The target is the cyanobacterial photosystem II oxygen-evolving complex protein PsbP.

Target sequence: MAESRGVEWYREWYWRSVPALVAGLVALGLTGCNTLGLSRSPESDEEMGNQYVNSGFRGDSLVSRVKPVRVGLPNGWQAAPEGNLHPSADLEAYNPDQDLFLVVLGESRAAVGPGNLEEQASNYLQILKSGFSGGTANQSRTGVNQVDSFPAVQYEVRGEVAQRPVAYLHTTVEMGEEYYQVVVWTPDDLRMANADAMRSIVQEFSAAQQ

Starting antibody Fv, with heavy (HC) and light (LC) chains each numbered sequentially: VH: DVQLQESGPSLVKPSQTLSLTCSVTGDSITEGTWSWIRKFPGNRLEYMGYVDYEGSIYYNPSLKSRISITRDTSKNQYYLDLNSVTTEDTATYYCANLNRAYWGQGTLVTVSA VL: DIVLTQSPATLSVTPGNSVSLSCRASQSVGNDLHWYQQKSHESPRLLIKYAAMPMSGIPSRFRGRGRGTRFRLSINSVETEDFGMYFCQQSFSKPYTFGGGTKLEIK

All structures are models, and all effects on binding are predicted from them rather than measured.

Predicted affinity following LC S56D/F92Q turns out far lower than that of the starting design, which remains the reference. LC Ser56 hydrogen-bonds to target Asp97, whereas LC Phe92 has no consistent partner. The variant cannot be placed reliably on the target. An aspartate facing Asp97 may be repelled, although the two replacements cannot be judged separately.

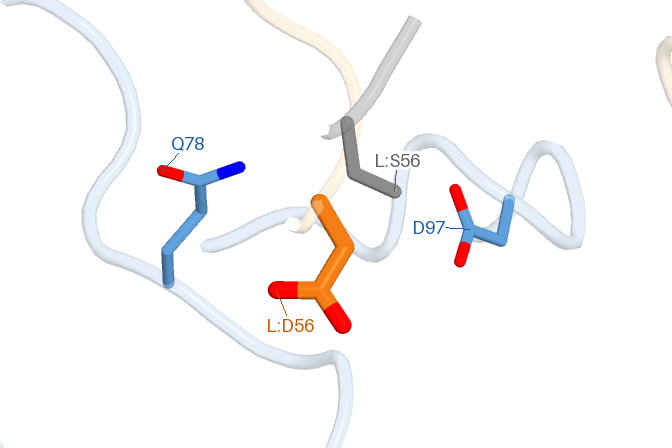
LC S56D near target Gln78 and Asp97, with the old side chain gray, the new one orange and target residues blue. Only one of the repeated predictions is pictured each time, with dashes for its possible hydrogen bonds; only those that persist from model to model count as bonds in the text.

Carrying HC R100N and LC N31F/S93A, the binder is predicted to be severely impaired relative to the reference, and its position is uncertain. Of the replaced residues, only HC Arg100 holds the target, hydrogen-bonding to the Asp97 backbone and resting against Leu190. A short, polar asparagine may cover that leucine poorly.

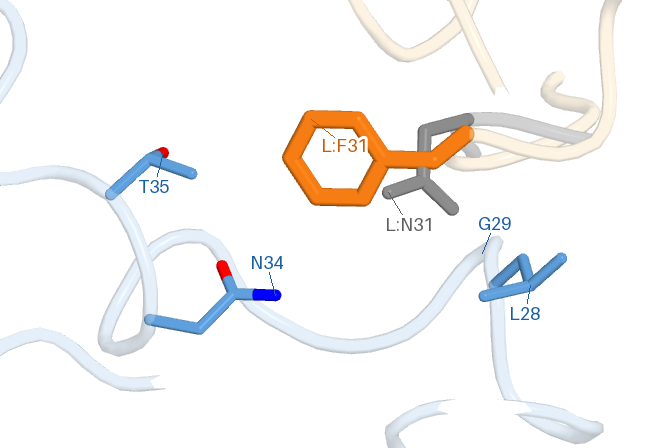
LC N31F overlaid on the earlier pose, near target Leu28, Gly29, Asn34 and Thr35.

Here LC G30F/K49R/M55Y is examined. Computed binding is greatly diminished, and no dependable pose emerges. In the reference, LC Gly30 has no steady contact, but LC Lys49 forms a salt bridge with target Asp99 and a hydrogen bond to the backbone of Pro96, whose ring meets LC Met55. Bulkier side chains may crowd this patch even though the positive charge is preserved.

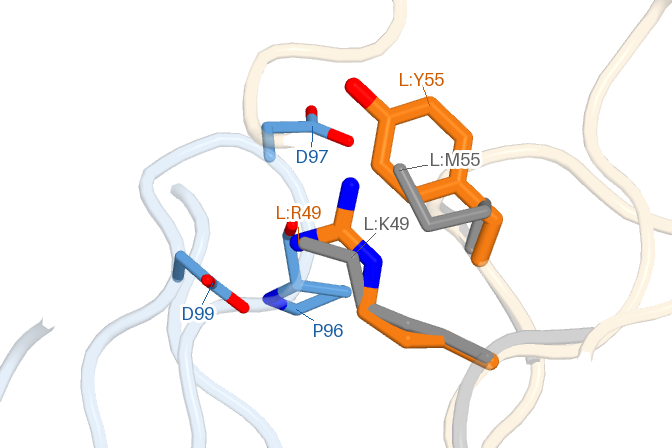
LC K49R/M55Y overlaid on the earlier pose, beside target Pro96, Asp97 and Asp99.

When it comes to HC E31W and LC D32A, predicted binding gets much worse. HC Glu31 lies against target Ala193, and LC Asp32 only grazes target Arg164. Tryptophan may be too large for the first site, and alanine removes a charge complementary to the second, but the model is too uncertain to tell which matters.

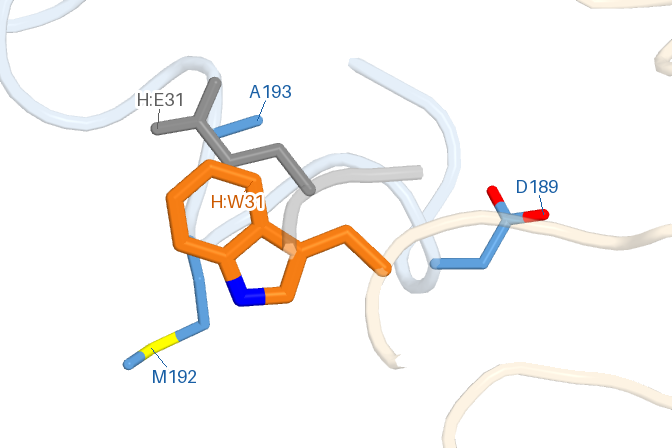
HC E31W near target Asp189, Met192 and Ala193.

The variant with HC T33H and LC S91D, modelled with the target, is seemingly a far weaker binder and has no well-defined pose. HC Thr33 hydrogen-bonds to target Asp189 through both backbone and side chain, a geometry that an imidazole ring may not reproduce. LC Ser91 merely brushes target Arg164. The starting design is still the reference.

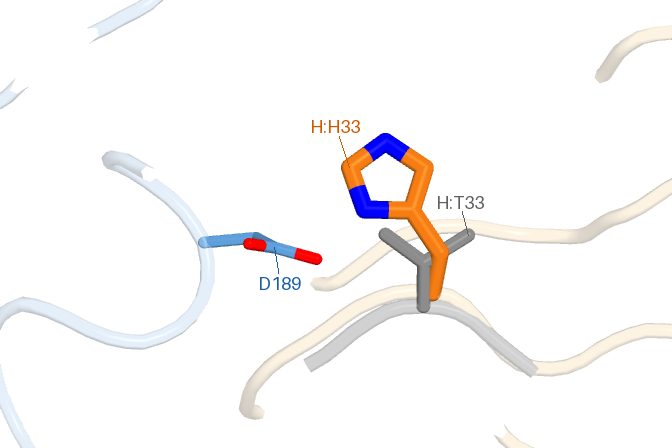
HC T33H overlaid on the earlier pose, beside target Asp189.

Once HC N99R and LC G30D/S91G are introduced, the binder is expected to bind more tightly, and this variant becomes the reference. HC Asn99 makes only glancing contacts, whereas arginine forms salt bridges with target Asp99 and Asp189 and lies along Pro187 and Leu190. Its reach and charge suit this acidic site and probably explain the gain, though it is not tested alone. LC Asp30 and Gly91 only skim target Asn34 and Arg164, respectively. As the pose shifts, LC Met55 meets target Asp97, and LC Pro54 loses its backbone hydrogen bond to target Tyr94.

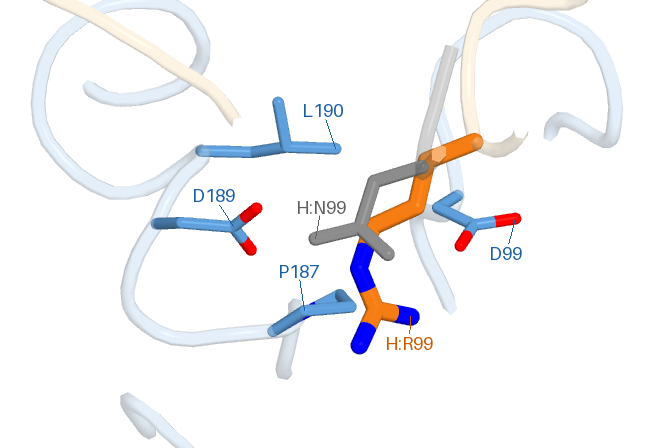
HC N99R among target Asp99, Pro187, Asp189 and Leu190.

Computed affinity following HC Y53R and LC F92S turns out lower. HC Tyr53 hydrogen-bonds to target Asp188; arginine bonds to the Asp189 backbone instead and forms no salt bridge. LC Ser92 keeps the backbone hydrogen bond that phenylalanine now makes to target Arg164. The pose moves, restoring the bond from LC Pro54 to target Tyr94 but separating HC Glu31 from target Met192 and Ala193. Nearby acidic residues are apparently no guarantee that arginine will help.

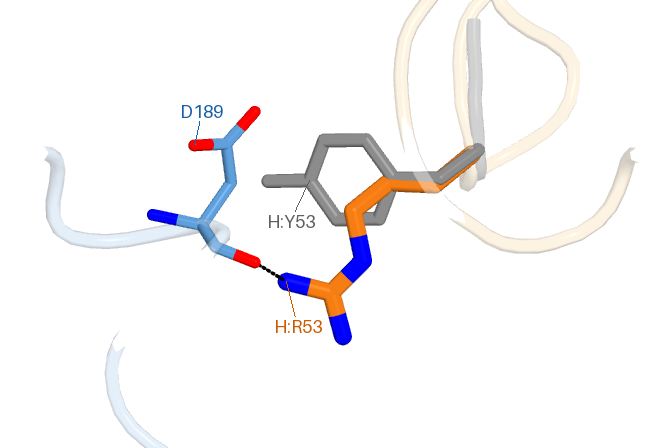
HC Y53R beside target Asp189, with the old binder overlaid on the new pose.

Carrying LC N31I/S93P/K94L, the binder is improved in predicted binding and becomes the reference. LC Asn31 is in marginal contact with target Asn34, while isoleucine settles against target Asn84. LC positions 93 and 94 have no steady partner before or after, so any contribution is presumably indirect. In the shifted pose, HC Tyr53 leans on target Asp188 and LC Arg67 bonds to the target's Asn84 backbone, while HC Glu31 and LC Phe92 lose hydrogen bonds. No single replacement can be credited.

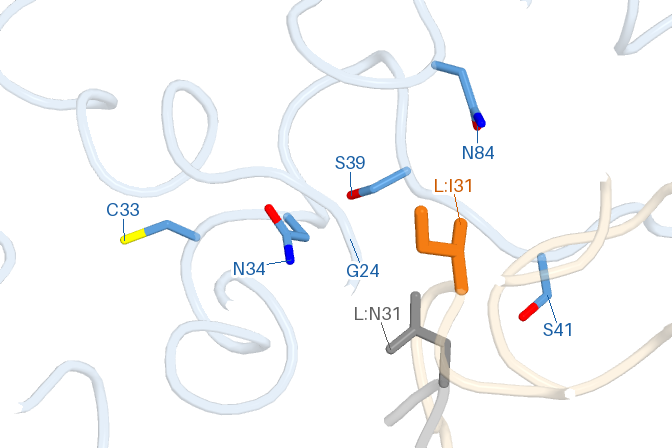
LC N31I with surrounding target residues, including Asn34 and Asn84.

Next, HC T33S and LC K49R/G91R are examined. Modelled binding is sharply diminished, leaving no trustworthy pose. The replaced residues all hydrogen-bond to the target: HC Thr33 to Asp189, LC Lys49 to Pro96, and the LC Gly91 backbone to Arg164. The first two replacements are conservative, but LC Arg91 would bring bulk and like charge toward Arg164. K49R also appears in an earlier large loss, again with other replacements, so its role is suspected but unproven.

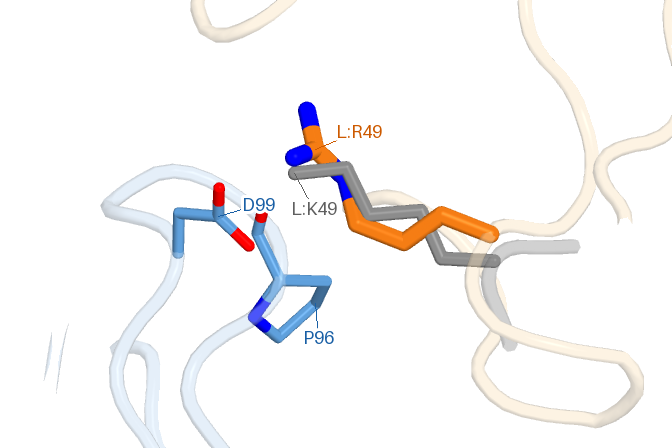
LC K49R beside target Pro96 and Asp99.

With HC R99P and LC V29A/F92W, predicted binding gets worse. Proline cannot maintain the salt bridges from HC Arg99 to target Asp99 and Asp189, and makes only faint contact with Pro96 and Asp99. LC position 29 remains without a partner, and LC Trp92 lies against target Arg164 as phenylalanine does. The pose also shifts, but the lost charge pairing is the likeliest cause.

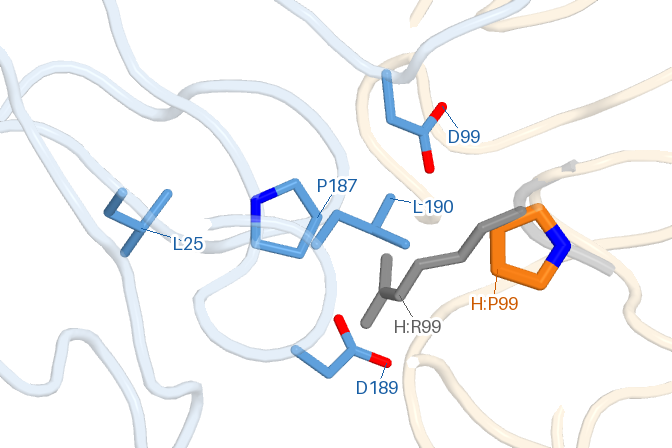
HC R99P near target Asp99, Pro187, Asp189 and Leu190.

The HC R100L variant, modelled in complex with the target, is seemingly a stronger binder and becomes the reference. Leucine gives up arginine's hydrogen bond to the target's Asp97 backbone and nestles against target Leu190, while LC Asp32 gains contact with target Val22. This isolated replacement suggests that nonpolar contact is worth more here than the hydrogen bond.

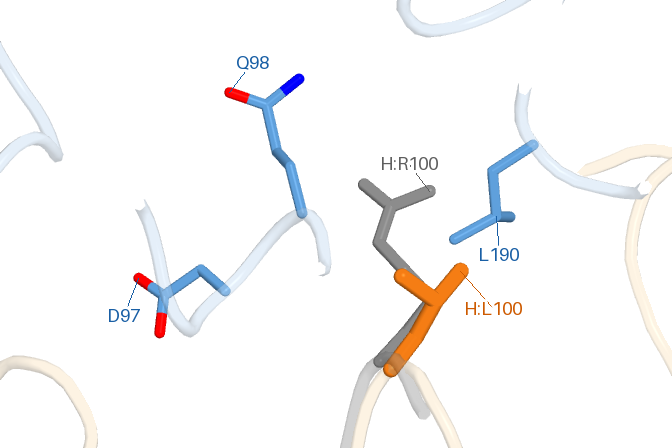
HC R100L near target Asp97, Gln98 and Leu190.

Once HC L100H is introduced, the binder is expected to hold the target more loosely, so leucine stays. Histidine restores the hydrogen bond to the target's Asp97 backbone and still touches Leu190, but the pose shifts and LC Asp32 leaves target Val22. Burying a polar group may cost more than the bond repays, which would also fit the results with arginine and asparagine.

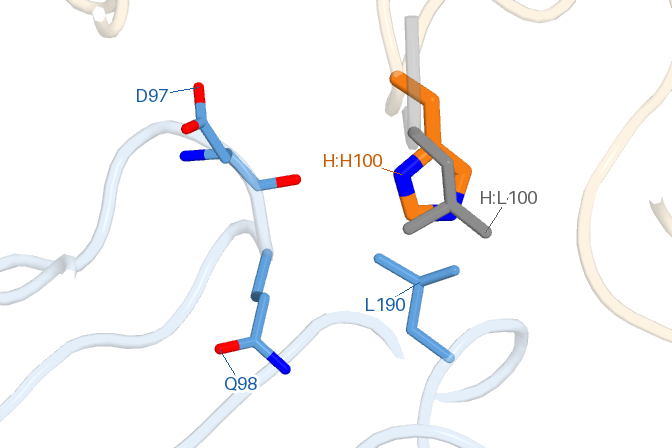
HC L100H near target Asp97, Gln98 and Leu190.

Predicted affinity following HC E31L and LC I31F turns out higher, making this variant the reference. HC Glu31 by now only brushes the target, whereas leucine sits against Met192 and Ala193, a nonpolar helical surface that plausibly suits it better. LC Phe31 gives up isoleucine's contact with target Asn84 and finds no steady substitute. In the adjusted pose, HC Tyr53, Arg99 and Leu100 gain packing with target Met192, Asp189 and Gln98, respectively. Losses include the backbone hydrogen bond of HC Thr33 and some packing by LC Asp32 and Lys49. The contacts point to HC Leu31, although its effect is not isolated.

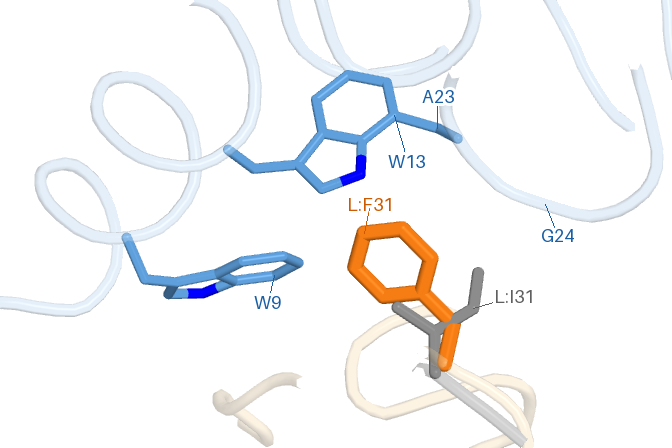
LC I31F near target Trp9, Trp13, Ala23 and Gly24, with the old binder overlaid on the new pose.

Carrying HC R99T and LC P93S, the binder is impaired in computed binding. Threonine touches target Asp99 but cannot replace the salt bridges of HC Arg99, and LC Ser93 adds only a slight contact with target Arg164. The pose shifts, returning the HC Thr33 backbone bond but pulling HC Leu31 and Tyr53 off target Met192. As with proline, the result suggests that HC position 99 needs a long, positively charged side chain.

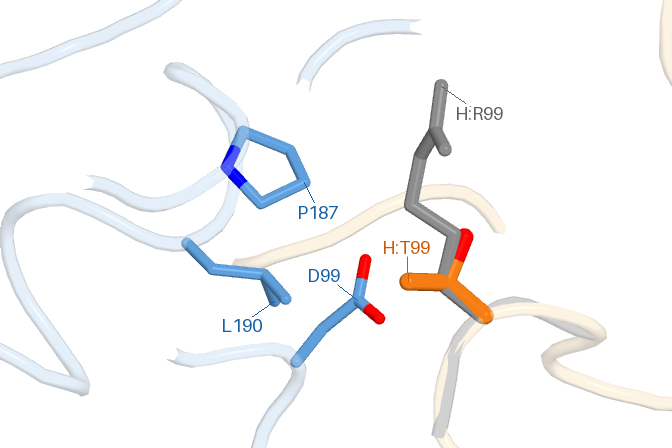
HC R99T near target Asp99, Pro187 and Leu190, with the old binder overlaid on the new pose.

Here LC F31W is examined. Predicted binding is essentially unaffected, and the reference keeps phenylalanine. Tryptophan lies against target Arg164, where LC Phe31 has no steady contact, and the contacts do not explain why this brings no benefit.

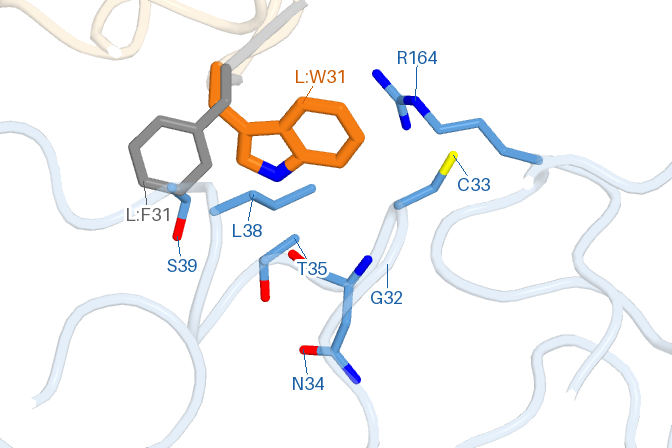
LC F31W near target Asn34 and Arg164, with the old binder overlaid on the new pose.

The best design overall carries HC E31L/N99R/R100L and LC G30D/N31F/S91G/S93P/K94L. It has a confidently modelled interface and is predicted to bind far better than the starting design.

Final sequence: VH: DVQLQESGPSLVKPSQTLSLTCSVTGDSITLGTWSWIRKFPGNRLEYMGYVDYEGSIYYNPSLKSRISITRDTSKNQYYLDLNSVTTEDTATYYCANLRLAYWGQGTLVTVSA VL: DIVLTQSPATLSVTPGNSVSLSCRASQSVDFDLHWYQQKSHESPRLLIKYAAMPMSGIPSRFRGRGRGTRFRLSINSVETEDFGMYFCQQGFPLPYTFGGGTKLEIK

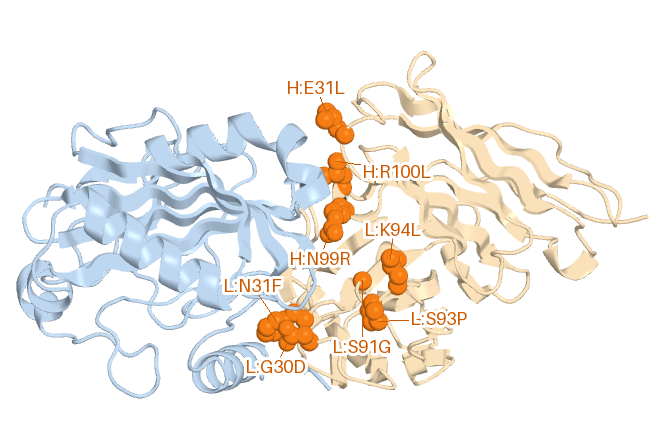
The final complex, with the target pale blue, the binder pale orange and side chains that differ from the start as orange spheres.

The predictions favor a binder that pairs with the target's aspartates and covers the nonpolar surfaces beside them. HC Arg99 bridges target Asp99 and Asp189, supported by hydrogen bonds from the HC Gly32 backbone and Thr33 to Asp189, and from HC Tyr53 to Asp188. Leucine suits HC position 100, against target Leu190, and probably HC position 31, against target Met192 and Ala193. On the light chain, Lys49 and Tyr50 supply charge and hydrogen bonding for target Asp99, and Ser56 offers a small hydroxyl to target Asp97. LC Met53 and Met55 provide flexible cover around target Pro96, while LC Asp32 and Phe92 meet target Arg164 with an opposite charge and an aromatic ring.

The predictions disfavor short, uncharged residues at HC position 99 and polar ones at HC position 100. On evidence from combined replacements only, they also caution against changing HC Thr33, HC Tyr53 or LC Lys49, and against placing like charges beside target Asp97 or Arg164.